Student: The target is a DUF3768 domain-containing protein from Alphaproteobacteria.

Target sequence: MPKAPKGSKQESCAKTPEEQTLIRIRTLNDHLRQSGQGGRIVITHGVSALGRGAFFQIRYAIAQHTRFTNDNDPHGAHDFGTLAYQNLQILWKIDYYDLEMEYHSIDPANSDITIRVLTIMLASEY

Starting minibinder: MSRREYAPIPFQDRDDGRIRYVLAYREVDDPDGDTWRLITDPSEYADRPDILALVARAVELSR

In silico complex, binder last:
């Protein structure tokens, strides 16, 4: 029997349900990170104390962040990162809660039942 | 003249996954809108028993 033809039925045309869930989570996280929409943004005292101009520069840098690696984003959700601002290390993360903000969300891919919280802090405060 | 809204805000510990709560506020009339800021020191609110009650609520929720 000859070899199977190349390109037929490649798995690249379909994602597993787990991959589809991760892509949805990542998409929602990127939207909040980039646009400030779809969640709540919280800043610590250390970030707030830097002043409004510094905060906008930090928010811009977070929105433009594209360097996600296995070391800094091992699950691929784009829900954590760090950046340098002047001589400070800034840390940001996204957490997922149920609508009452009492427990973790049971399905972070479902924005109808999830509240996203983006927290921005100095690394020294974490 | 800004008004502040105060509420407990959850934080998830990255290492152990526990949820704790810290009191935060936002400036209601700020055109930057929905950014919440953590309070730094409850003693700054000694003349605000309504805010201190929310601090106590955040501690209670964290238990």
């Amino acid at each position: 029997m000859p070899k199977a033809p190349k390109g037929s039925k490649q798995e690249s045309c379909a994602k597993t349900p787990e991959e589809q869930t991760l892509i949805r989570i990542r998409t929602l996280n990127d939207h909040l990170r980039q646009s400030g929409q779809g969640g709540r943004i919280v800043i610590t005292h250390g970030v707030s104390a830097l002043g409004r101009g510094a905060f906008f520069q930090i928010r811009y840098a977070i929105a433009q962040h594209t360097r996600f690696t296995n070391d800094n984003d091992p699950h691929g959700a784009h829900d954590f990162g760090t950046l340098a601002y002047q001589n400070l290390q800034i840390l940001w993360k996204i957490d997922y809660y149920d609508l009452e903000m009492e427990y973790h969300s049971i399905d972070p891919a479902n924005s109808d039942i999830t509240i996203r919280v983006l927290t921005i802090m100095l690394a020294s405060e974490y | 003249m800004s008004r502040r809204e105060y509420a407990p805000i959850p934080f998830q510990d990255r290492d152990d996954g526990r949820i704790r709560y810290v009191l935060a506020y936002r400036e209601v009339d700020d055109p930057d809108g929905d950014t919440w800021r953590l309070i730094t020191d409850p003693s700054e609110y000694a003349d605000r028993p309504d805010i201190l009650a929310l601090v106590a609520r955040a501690v209670e929720l964290s238990r």

Tutor: All structures and outcomes here are computed, not measured in experiments.

Student: With the starting binder as the baseline, what's the predicted binding verdict on Y21→W/W36→L?

Tutor: Unfavorable: weaker binding. The binder's Y21 hydrogen-bonds to the backbone of target M101 and E102, whereas tryptophan only rests against them. At binder position 36, leucine keeps the backbone hydrogen bonds to target I41 and I43 and the contact with V42, but misses R40. Either loss could matter.

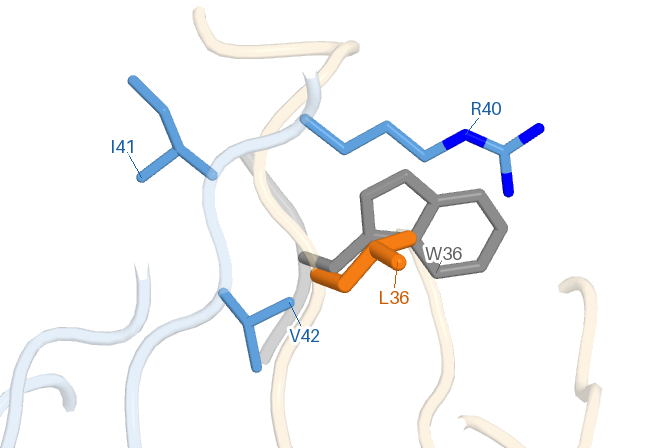
W36→L beside target R40, I41 and V42, with the old side chain gray, the new one orange and target residues blue. Each close-up shows one of several predicted models, with close polar atoms joined by dashes; the text goes by what most predictions agree on, which may be fewer bonds.

Student: I need a binder at least as good as the baseline. Is Y21→F/W36→Y expected to clear that bar?

Tutor: No, it falls short. Both binder strand positions stay aromatic, but 21 loses its hydroxyl and 36 gets a smaller ring. The variant has no reliable placement on the target, so the cause stays open.

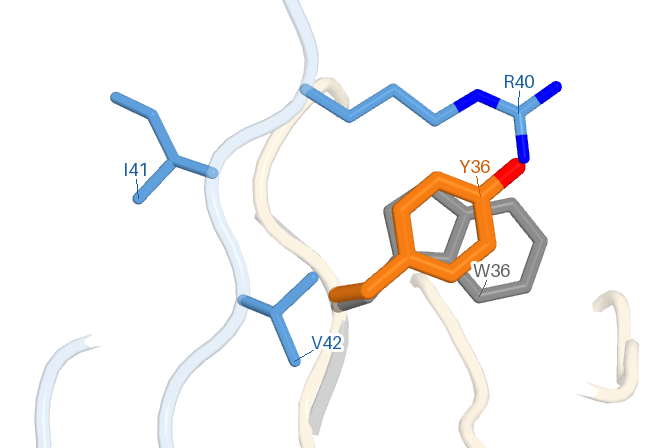
W36→Y with target R40, I41 and V42.

Student: Is P10→N/D32→T predicted to bind more tightly or more loosely?

Tutor: Much more loosely, with no dependable bound structure. In the baseline, the binder's P10 lies against target Y97 and M101, while its D32 forms a salt bridge with target R52. Giving up both a nonpolar ring and a charge pair may be costly.

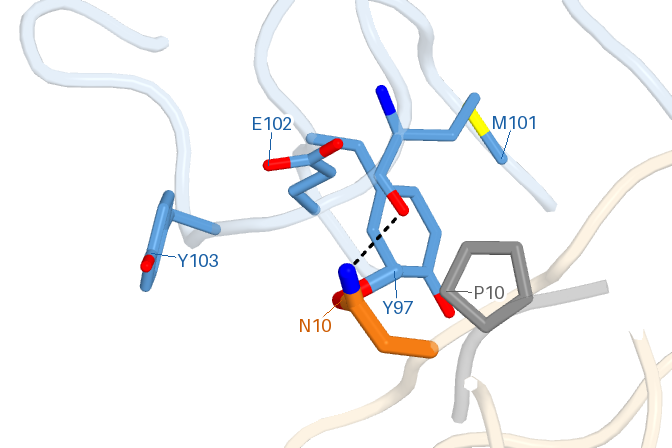
P10→N with target Y97, M101, E102 and Y103.

Student: What's the computed verdict on F11→L/R14→I?

Tutor: Weaker binding. The binder's F11 sits against target T119, which leucine only grazes. In the adjoining loop, isoleucine keeps R14's contact with target Y126 and trades F80 for K93. Elsewhere, binder G17 loses a hydrogen bond to target H104, and binder T40 gains one to target H45. The smaller side chain at 11 is a plausible culprit.

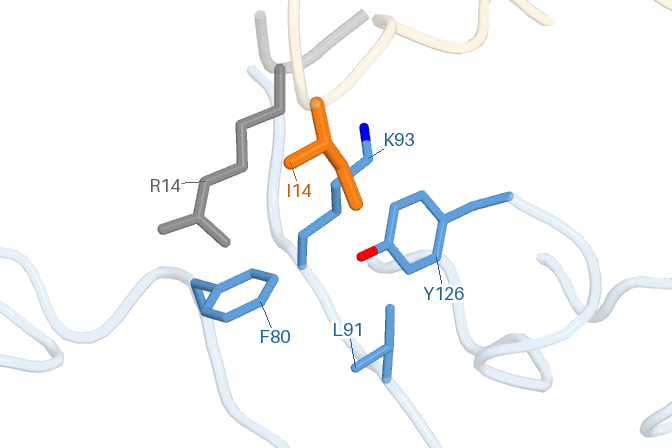
R14→I with target F80, L91, K93 and Y126.

Student: Should R14→P/S62→A at least match the baseline?

Tutor: No, it is predicted to fall far short, and its placement is uncertain. The binder's S62 has no lasting target contact, so suspicion falls on position 14, where proline could distort the loop and cannot reach as far toward target F80 and Y126.

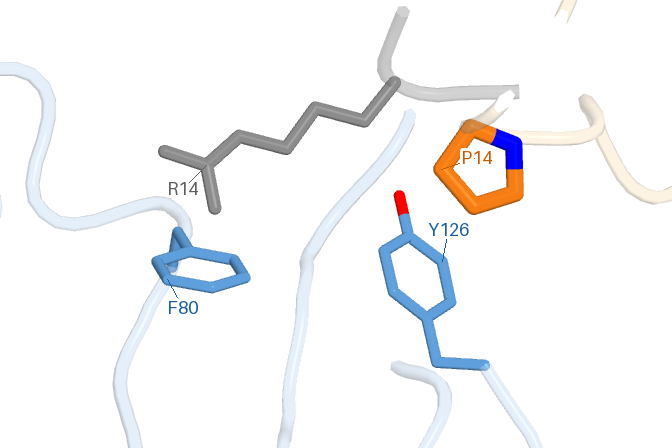
R14→P, laid onto the earlier design's pose, with target F80 and Y126.

Student: Does I19→F/Y21→F come out tighter or looser?

Tutor: Far looser in the prediction, with no trustworthy pose. The binder's I19 nestles among target Y97, Y103 and H104, where a rigid ring may not fit. Position 21 changes too, so that remains a guess.

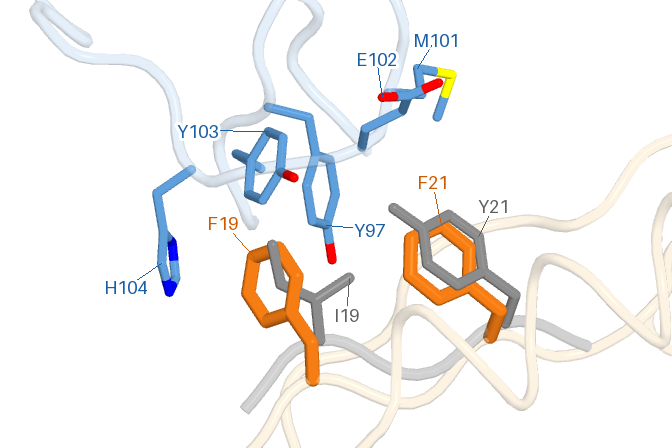
I19→F/Y21→F with target Y97, M101, E102, Y103 and H104.

Student: How do the predictions judge P10→R/D13→A?

Tutor: Very unfavorably, and they settle on no clear complex. The binder's D13 has no steady target contact. Replacing its P10 puts a long, charged chain where a compact ring meets target Y97 and M101, which seems the likelier problem.

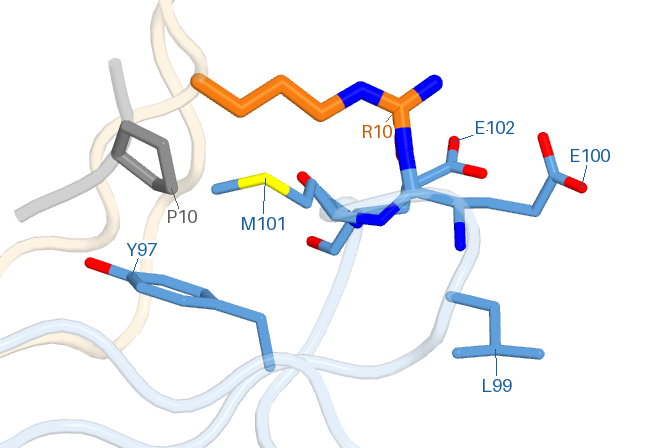
P10→R with target Y97, L99, E100, M101 and E102.

Student: Does T35→V/L38→F meet the bar in the predictions?

Tutor: Yes, and surpasses it, so both edits enter the baseline. The partners stay the same: binder 35 touches target I43 and F55, while binder 38 touches target V42 and T44 and keeps its backbone pairing with I43. Valine replaces a hydroxyl with a methyl beside nonpolar residues, and phenylalanine offers a broader face. Either may improve the fit.

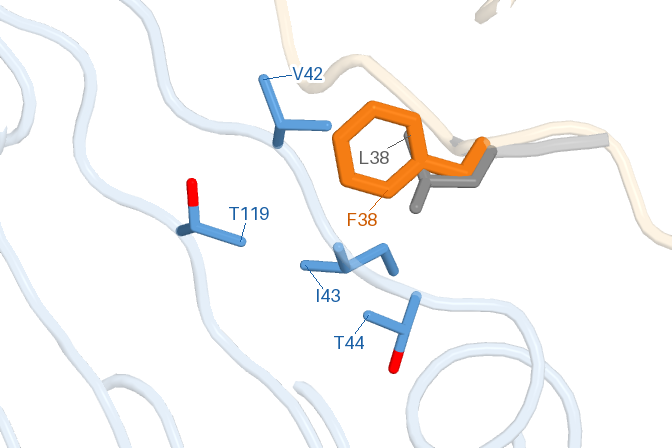
L38→F with target V42, I43, T44 and T119.

Student: Against that new baseline, is P10→A/V35→I modelled as tighter or looser?

Tutor: Much looser. Isoleucine at binder 35 adds contact with target I41, but alanine at 10 keeps only target Y97, losing M101. Nearby, binder Q12 loses its backbone hydrogen bond to target Y97 and its contact with H104. Perhaps proline holds that stretch of strand in shape.

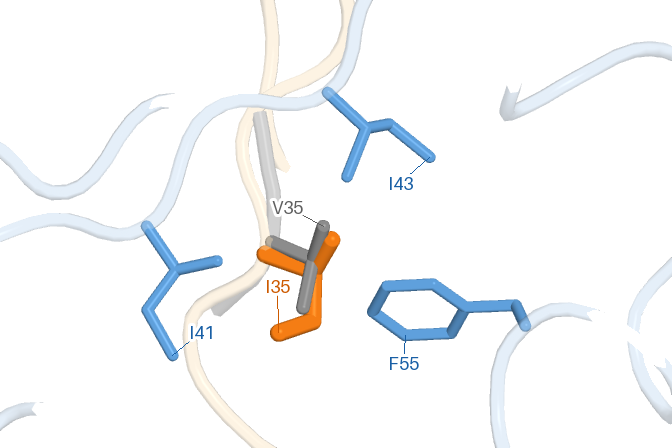
V35→I with target I41, I43 and F55.

Student: What's the predicted verdict on P10→I/F38→M?

Tutor: Much weaker binding, without a credible docked structure. Both replacements are hydrophobic, so greasiness alone seems insufficient. The binder loses proline's backbone constraint beside target Y97 and a flat ring against target V42 and T44.

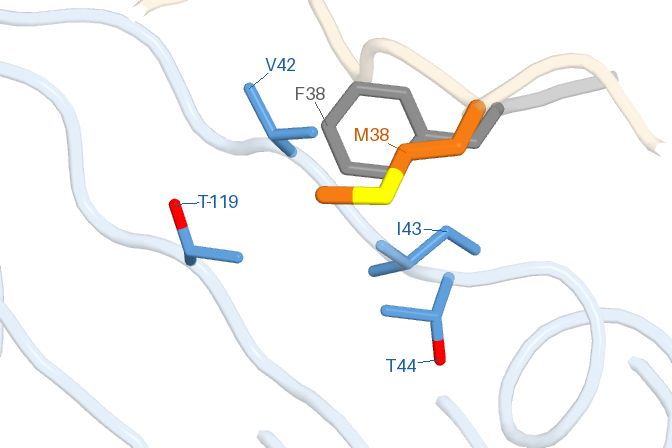
F38→M with target V42, I43, T44 and T119.

Student: Is F11→Y/R37→G expected to hold its own?

Tutor: No, it is predicted to fall well below the baseline, with an unresolved binding mode. In this baseline, binder F11 is surrounded by target K93, T119, M121 and Y126, possibly leaving little room for a hydroxyl. Glycine removes binder R37's contact with target I43 and could loosen the strand that pairs there.

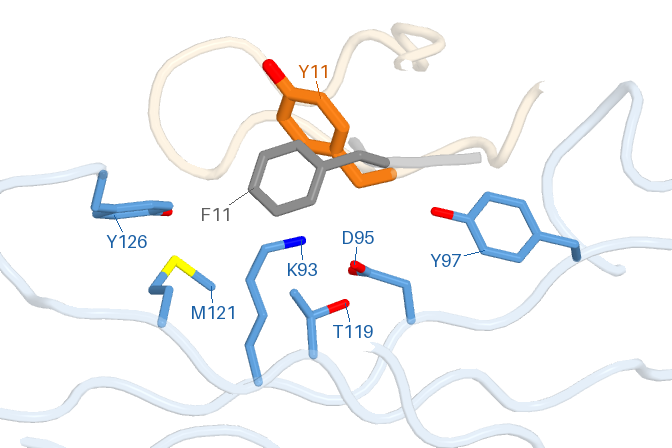
F11→Y with target K93, D95, Y97, T119, M121 and Y126.

Student: Tighter or looser for P10→K/F38→I?

Tutor: Predicted to be far looser, again with no firm placement. Lysine brings charge and flexibility to the binder's contact with target Y97 and M101, and isoleucine removes the ring beside target V42. Every P10 replacement so far accompanies a large drop, though always with a second edit.

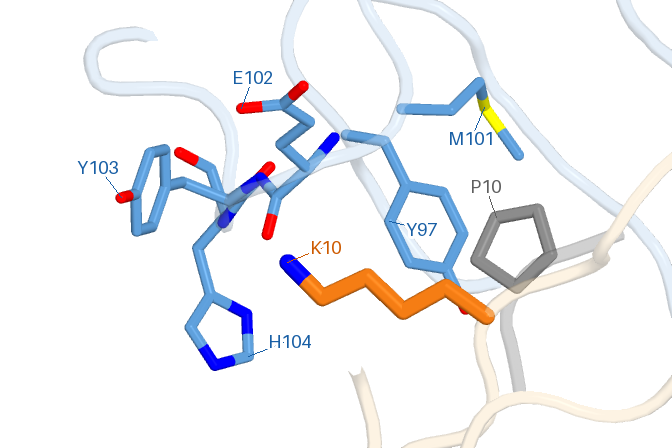
P10→K with target Y97, M101, E102, Y103 and H104.

Student: What do the predictions make of Q12→T/Y21→F?

Tutor: Favorable: stronger binding, and both edits are kept. Like Q12, the binder's T12 hydrogen-bonds to target H104 and, through the backbone, to Y97. It adds another bond to Y97, a backbone bond to target K93 and contact with D95, so a short polar side chain appears to suit this spot. Binder F21 gives up the hydrogen bond to target M101 but lies against M101 and E102. That hydroxyl is evidently dispensable here, which suggests that the partner edits may explain the earlier losses with Y21→F.

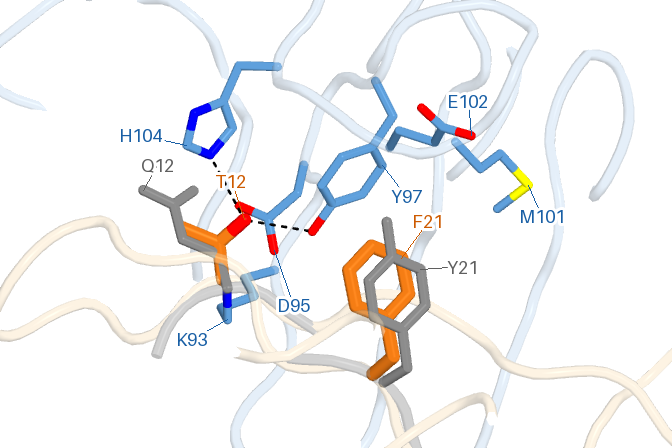
Q12→T/Y21→F with target K93, D95, Y97, M101, E102 and H104.

Student: Does R14→M/D30→M reach the level of this baseline?

Tutor: Yes, it is predicted to exceed it and becomes the baseline. The binder's R14 only brushes target F80 and Y126, whereas methionine settles against K93 and Y126, perhaps helped by having no charge beside that lysine. Isoleucine reaches the same pair in a weaker variant, but there F11 changes too. Binder M30 trades a salt bridge with target R52 for simple contact, and binder E27 picks up a bridge to R52. There are possible costs: binder R37 comes near the like-charged R52, and binder F21 and W36 lose touch with target E102 and R40, respectively. Neither edit can take sole credit.

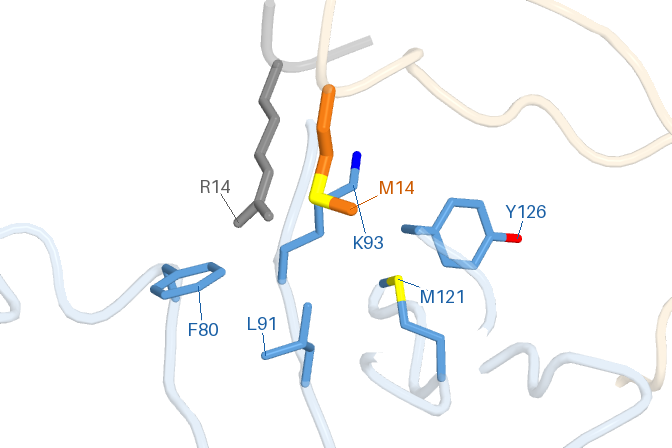
R14→M with target F80, L91, K93, M121 and Y126.

Student: Is T12→I/W36→V a tighter or a looser binder in the model?

Tutor: Far looser, with no convincing pose. Isoleucine lacks the hydroxyl that binder T12 can offer target Y97 and H104. Valine could still pair its backbone with target I41 and I43, but has much less surface for V42. Either could be responsible.

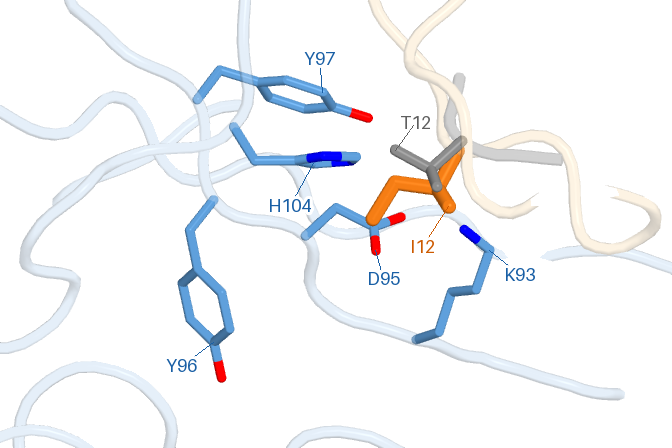
T12→I, laid onto the earlier design's pose, with target K93, D95, Y96, Y97 and H104.

Student: And the computed verdict on S2→I/P8→I?

Tutor: Indifferent: no real change, so the baseline stands. Binder position 2 has no steady target contact either way, and I8 only skims target M101. Binder F21 shifts from target M101 to E102, and binder V35 picks up target I41, to no apparent benefit.

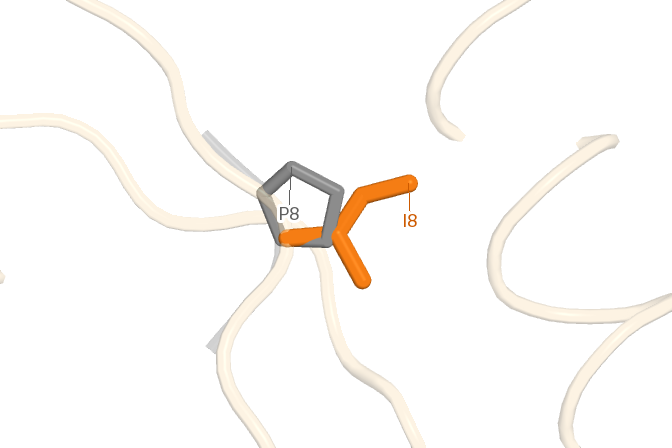
P8→I, with no target residue close enough to be drawn.

Student: Which design is best overall?

Tutor: The one carrying Q12→T/R14→M/Y21→F/D30→M/T35→V/L38→F. It is predicted to bind far better than the start, with a confidently modelled interface.

Final sequence: MSRREYAPIPFTDMDDGRIRFVLAYREVDMPDGDVWRFITDPSEYADRPDILALVARAVELSR

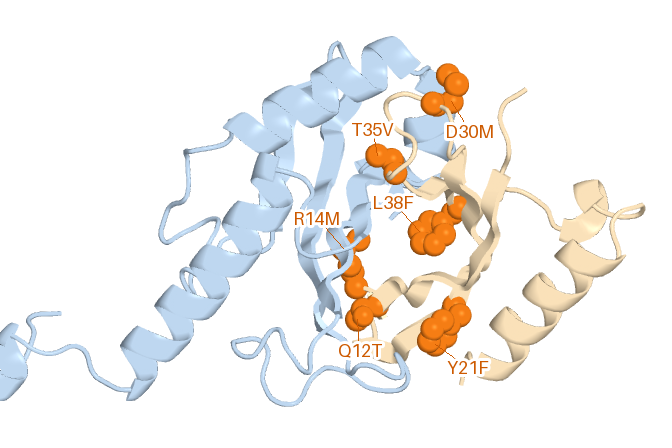
The whole final complex, with the target pale blue, the binder pale orange and side chains that differ from the start as orange spheres.

Student: So what does this target want from a binder?

Tutor: The predictions favor two anchoring regions, though paired edits make each position's role an inference. In one, binder residues 36 to 38 pair their backbone with target I41 and I43. Large aromatics, W36 and F38, cover target V42, and the small nonpolar V35 meets target I43 and F55.

In the other, the binder presents a rigid P10 to target Y97 and M101, an aromatic F11 to T119 and M121, and a short polar T12 to Y97 and H104. Its flexible, uncharged M14 lies against target K93 and Y126, while its nonpolar I19 and F21 meet target Y103 and M101. Outside these regions, acidic binder residues E27 and D32 complement target R52.

The predictions argue against replacing binder P10, shrinking W36, or changing F11 or I19. They also disfavor variants that lose the ring at 38 or the polarity at 12, or that put proline at 14 or glycine at 37.